Interviewer: The target is the nitrous oxide reductase accessory protein NosL from Rummeliibacillus.

Target sequence: MPENTDCAFCNMVVYQQNVPLGVFSAQAIKKTGKVVYYDDISCLLYDEVKNRETNKKYVRDYKTLNWVQAEKATYVKTSLTSPMDDGYIYFAKEVEAKNYIAKHLGTKIVPFQAVQKESVQKYQ

Starting minibinder: NAAARIRAFLERLYDEAVRSGSLKFIKSVLSLFRSFVLSPDFSEAEKDVVREFAAKLLEVAAEIEERERQ

Computed backbone of the complex, before any changes:
Amino acid sequence: MPENTDCAFCNMVVYQQNVPLGVFSAQAIKKTGKVVYYDDISCLLYDEVKNRETNKKYVRDYKTLNWVQAEKATYVKTSLTSPMDDGYIYFAKEVEAKNYIAKHLGTKIVPFQAVQKESVQKYQ
Amino acid sequence: NAAARIRAFLERLYDEAVRSGSLKFIKSVLSLFRSFVLSPDFSEAEKDVVREFAAKLLEVAAEIEERERQ
């Protein structure tokens, strides 16, 4: 991810993987082949609704910080302060998400479809 | 100008939120800043100032959350 990257939807800064807020970042590949970045999954999904498009999309695995396909990630709803306040973090492996919720009271695994629904409803 | 006025307002609110050390208050101020970033009522110049303070306050919240996990 380039230095000084701004969210393609809200223009807030997108944090690098080497700082705590970087865990929330998301990526899409536009039809043109252009790679764009978002401060979290919610901004990515709203941008898809705004532009009436569906792109290849990726989120950061919370454990490794590697890009993972957004539709294949396991999502955990948290009380962490995230860029758009939805509090989602992402796991490449469901077992790691289960380990996380076992250690963090008040967190839960949610399906990607629930993340999509909440994001769309928030920004309509 | 309008960007200078909003900067003064945002700076005061930011300073109060940081001084409070309260995640609850910080999250309330962040919620307000997010609403400004998304509002059609503000110019892009005004929104750029809001984004600056929102990012700073997000970083403060992340630091507090990190310390509380220690």

Designer: All structures and outcomes here are computed estimates, not measurements.

Interviewer: The first mutant changes the binder's R to H at position 34 and L to K at 58. R34 hydrogen-bonds to the backbone of target S82 and P83, lies against P83 through D85 and salt-bridges D85. L58 rests on target P83. Does this loosen the hold?

Designer: Yes, the predicted hold is far weaker, with no reliable docking. Losing the salt bridge or placing a charge against proline could each be responsible.

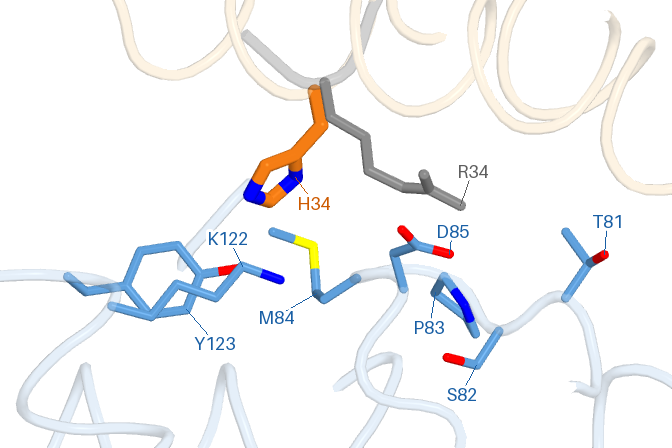
R to H at 34, overlaid on the earlier pose near target P83, M84 and D85, with the old side chain gray, the new orange and target residues blue. The close-ups each come from a single predicted structure, whose polar contacts are dashed; the text goes by what most predictions agree on, which may be fewer bonds.

Interviewer: Binder R51, in helix 3, hydrogen-bonds to the target's C10 backbone and lies along N11 and M12. With R to F at 51, is the binder stronger or weaker?

Designer: Much weaker, as modelled, and its placement is uncertain. Phenylalanine cannot donate that hydrogen bond, which probably matters. The starting design remains the baseline.

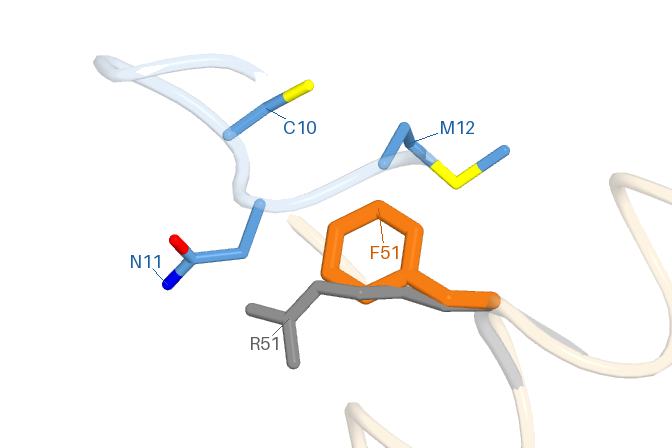
R to F at 51, overlaid on the earlier pose beside target C10, N11 and M12.

Interviewer: Consider F to A at 25, a helix 2 position without lasting target contact. Does it raise, lower or preserve binding?

Designer: It roughly preserves predicted binding. Alanine also stays clear of the target, and the baseline keeps F25.

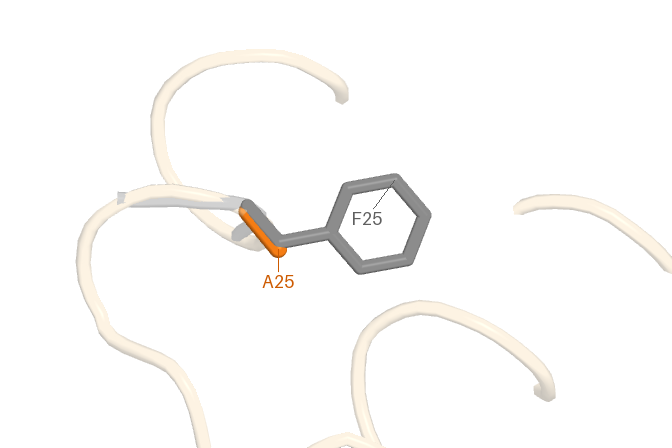
F to A at 25, with no target residue near enough to show.

Interviewer: Binder E59 leans on target Y15 and hydrogen-bonds to it. If I introduce E to K at 59, does binding go down?

Designer: Yes, predicted binding drops. Lysine still touches Y15 but loses the hydrogen bond, suggesting that this tyrosine prefers an acceptor.

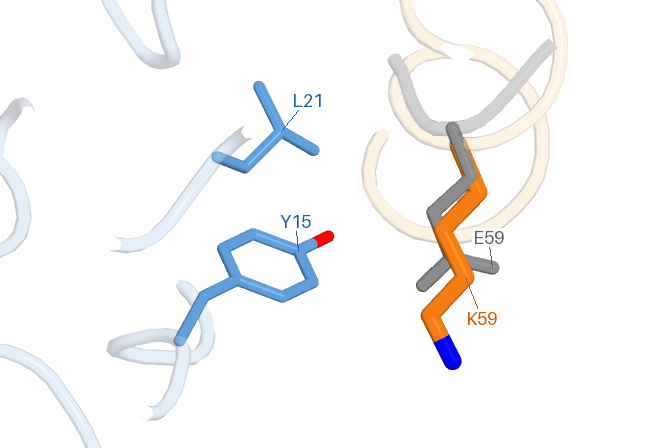
E to K at 59, near target Y15 and L21.

Interviewer: Take R to K at 51, on the target's C10 loop, with A to V at 55, whose backbone hydrogen-bonds to target Y15. Is the hold reduced?

Designer: Yes, sharply in the prediction, which finds no dependable arrangement. Lysine may lack arginine's reach, or valine may crowd Y15.

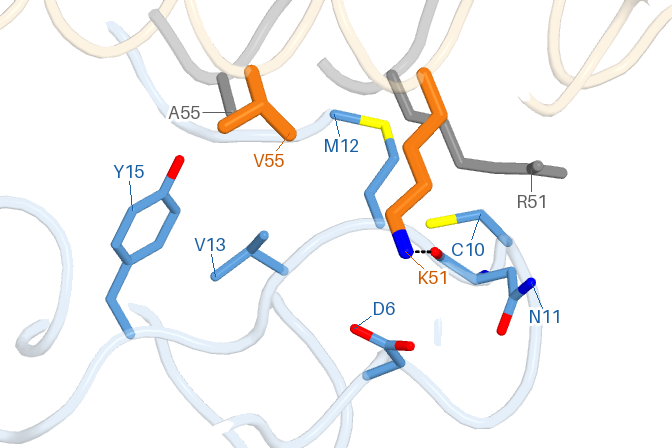
R to K at 51 and A to V at 55, with target C10 through V13 and Y15.

Interviewer: What about V to L at 37, which grazes target C10 and M12, plus L to Q at 58, over target P83? Stronger or weaker?

Designer: Far weaker by prediction, without a trustworthy docking. Polar glutamine may suit the proline poorly, though L37 could contribute.

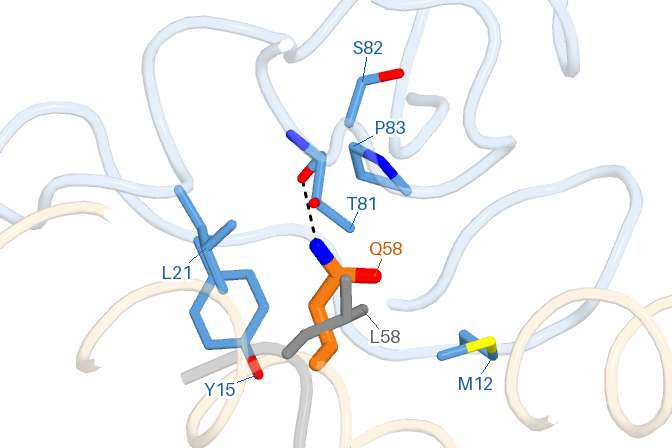
L to Q at 58, among target L21, T81 and P83.

Interviewer: Consider R to S at 51 and L to F at 58, the residues meeting target C10 and P83, respectively. What happens to binding?

Designer: Computed binding falls steeply, and no position on the target is convincing. Serine is probably too short, and phenylalanine may be too bulky.

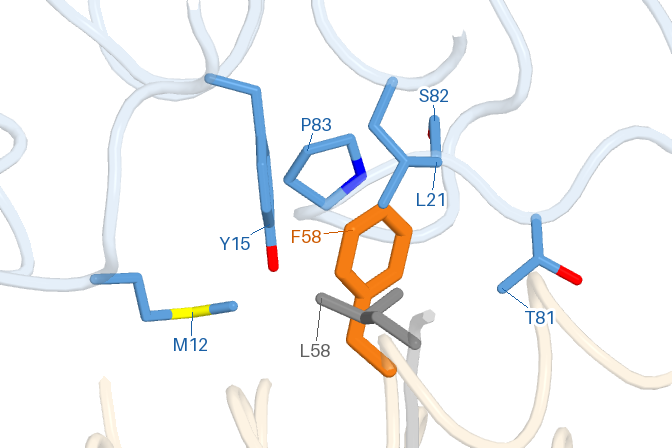
L to F at 58, among target Y15, L21 and P83.

Interviewer: Binder A54, in helix 3, touches target M12. If I introduce A to H at 54, does binding go down?

Designer: No, it is predicted to go up, making this the baseline. Histidine touches both M12 and target P83 and hydrogen-bonds to the P83 backbone, so it plausibly helps by bridging two loops. Binder V37 also settles against M12. That apparently outweighs binder R34 losing its contacts with target S82 and P83 and nearing the like-charged K122.

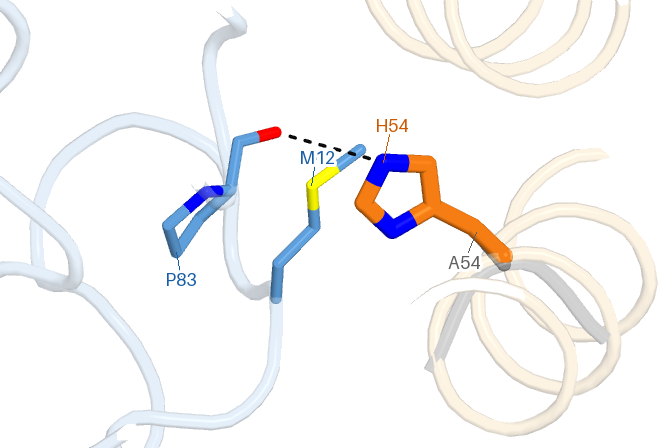
A to H at 54, with target M12 and P83.

Interviewer: Now pair R to Q at 51, by target C10, with E to H at 65. E65 lies against target L80 and T81, hydrogen-bonding to T81's backbone and side chain. Does the hold weaken?

Designer: Yes, the modelled hold is greatly reduced, and the docking is doubtful. Both mutations replace hydrogen-bonding residues, so either could be at fault.

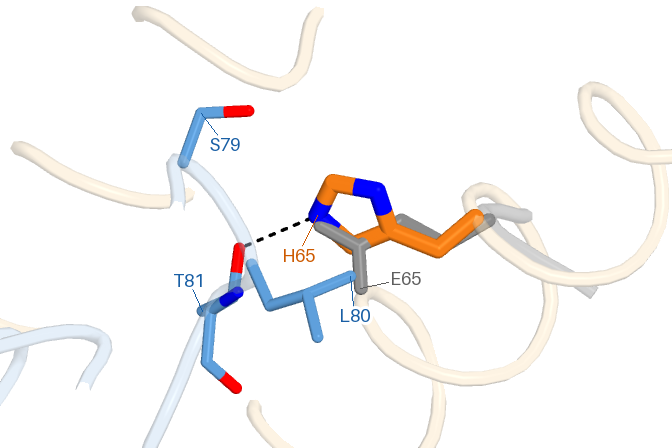
E to H at 65, beside target S79, L80 and T81.

Interviewer: Binder L58 now sits among target L21, T81 and P83, while E65 bonds to T81. Is L to I at 58 with E to Y at 65 stronger or weaker?

Designer: Much weaker, by prediction. Isoleucine keeps those neighbors and adds target Y15, but tyrosine touches only L80. The lost T81 hydrogen bonds are the likelier cause, although neither mutation appears alone.

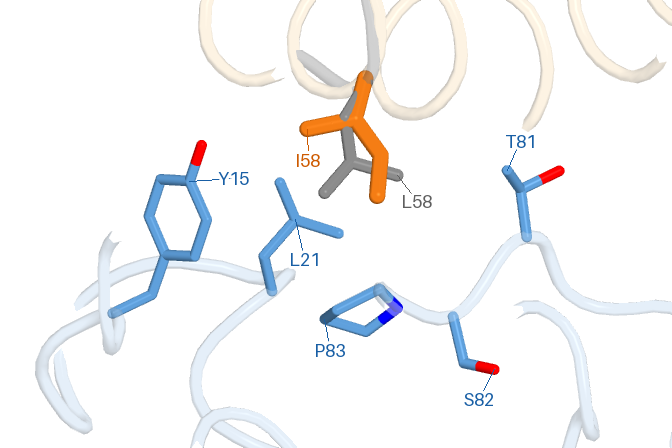
L to I at 58, with target Y15, L21, T81 and P83.

Interviewer: Consider E to L at 66, which has no persistent target contact, and R to Q at 69, which brushes target L80. Is binding raised, lowered or preserved?

Designer: Raised, in the prediction, so both join the baseline. Neither gains a contact, and binder R34 no longer lies against target D85. The contacts don't explain this improvement.

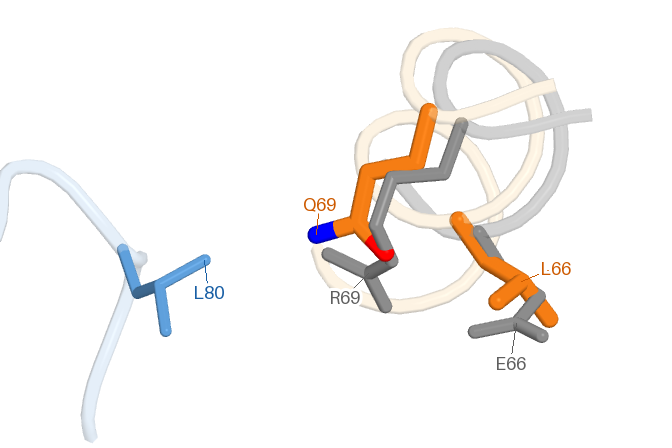
E to L at 66 and R to Q at 69, near target L80.

Interviewer: If I introduce V to M at 37, against target M12, and R to N at 51, bonded to target C10, does binding go down?

Designer: Yes, predicted binding drops. Methionine adds contact with target N11, and asparagine bonds to the N11 and V13 backbone instead of C10. Meanwhile binder L38 leaves target Y123, and binder H54 stops resting on P83. The new contacts seemingly don't compensate.

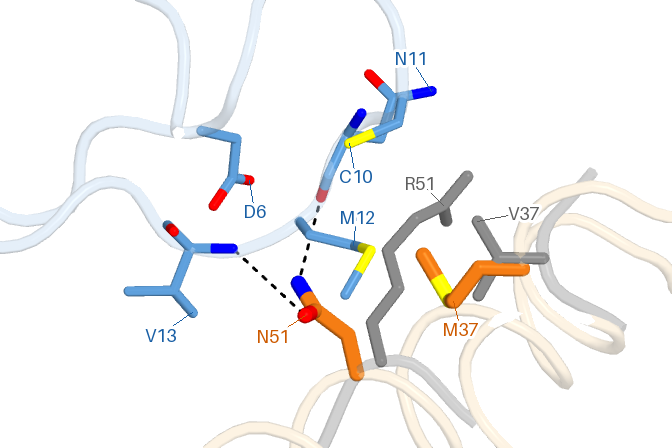
V to M at 37 and R to N at 51, with target C10 through V13.

Interviewer: Take L to I at 23, which skims target T81, and L to K at 58, among target L21, T81 and P83. Is the hold reduced?

Designer: Yes, the predicted loss is large, with no credible docking. Both mutants carrying K58 fare badly, consistent with this largely nonpolar patch disfavoring charge.

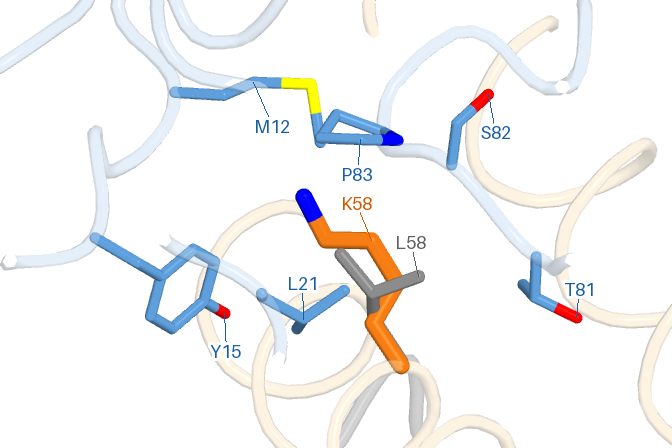
L to K at 58, among target L21, T81 and P83.

Interviewer: Binder K27 hydrogen-bonds to the target's S79 backbone and touches T81, and binder A62 meets target L21. With K to I at 27 and A to L at 62, stronger or weaker?

Designer: Far weaker, as computed, and the placement is unreliable. Isoleucine cannot make lysine's bond, and leucine may overfill the space at 62.

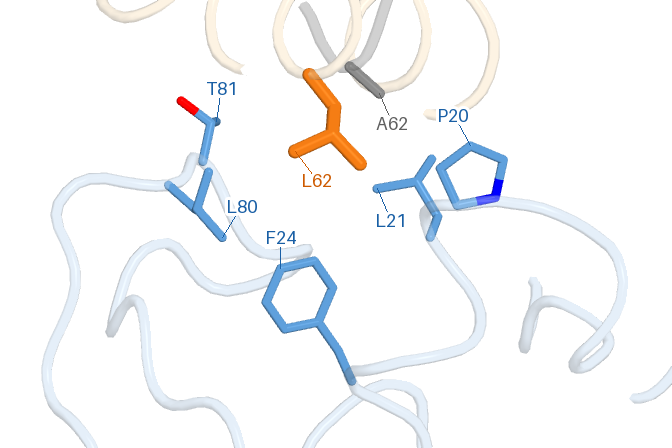
A to L at 62, near target P20, L21 and L80.

Interviewer: Consider L to A at 30, just reaching target T81, and L to A at 58, covering target L21, T81 and P83. Which way does binding move?

Designer: Steeply down in the prediction, with no well-defined complex. The smaller side chains may leave a gap at the interface or loosen the binder's own core.

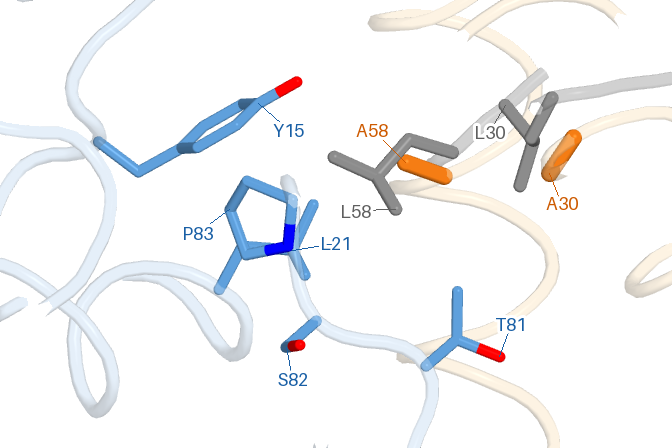
L to A at both 30 and 58, with target L21, T81 and P83.

Interviewer: If I introduce S to G at 39, a loop position without regular target contact, and E to D at 65, which bonds to target T81 and touches L80, does binding go down?

Designer: No, predicted binding rises, and both are kept. Glycine still makes no steady contact. Aspartate packs only against L80 but retains both kinds of hydrogen bond to T81. A shorter acid may hold them with less flexibility, or glycine may ease the loop.

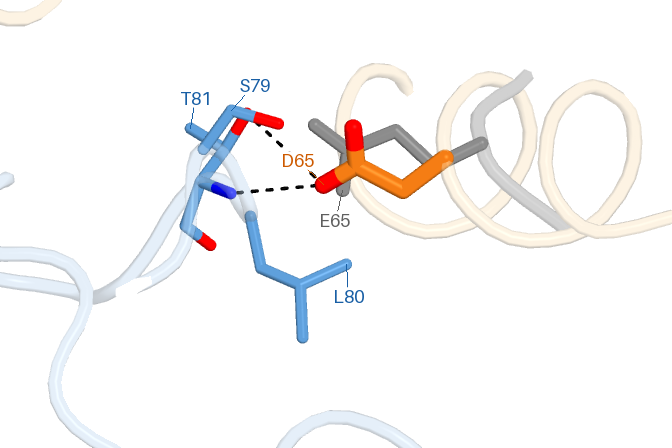
E to D at 65, beside target S79, L80 and T81.

Interviewer: Which design is best overall?

Designer: That one, carrying G39, H54, D65, L66 and Q69. Its interface is confidently modelled, and its predicted binding far exceeds the starting design's.

Final sequence: NAAARIRAFLERLYDEAVRSGSLKFIKSVLSLFRSFVLGPDFSEAEKDVVREFHAKLLEVAAEIDLREQQ

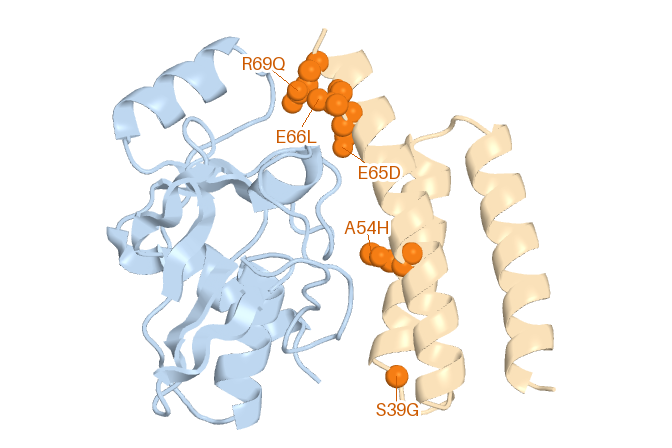
The final complex, with the target pale blue, the binder pale orange and the changed side chains as orange spheres.

Interviewer: What does this target want from a binder?

Designer: The predictions favor nonpolar packing flanked by hydrogen bonds, mostly from helix 3. They favor arginine at 51 for the target's C10 backbone, histidine at 54 spanning target M12 and P83, and an acceptor at 59 for target Y15. Leucine at 58 and an acid at 65, bonding to target T81, also look important, though the evidence comes from paired mutations.

In the final model, binder K27 bonds to target S79, and the binder's small A55, A61 and A62 meet target Y15, T81 and L21, respectively. Binder R34, V37 and L66 rest on target M84, M12 and P20, respectively.

The predictions argue against replacing R51 or putting lysine at 59 and, more tentatively, against polar or resized side chains at 58 and rings at 65.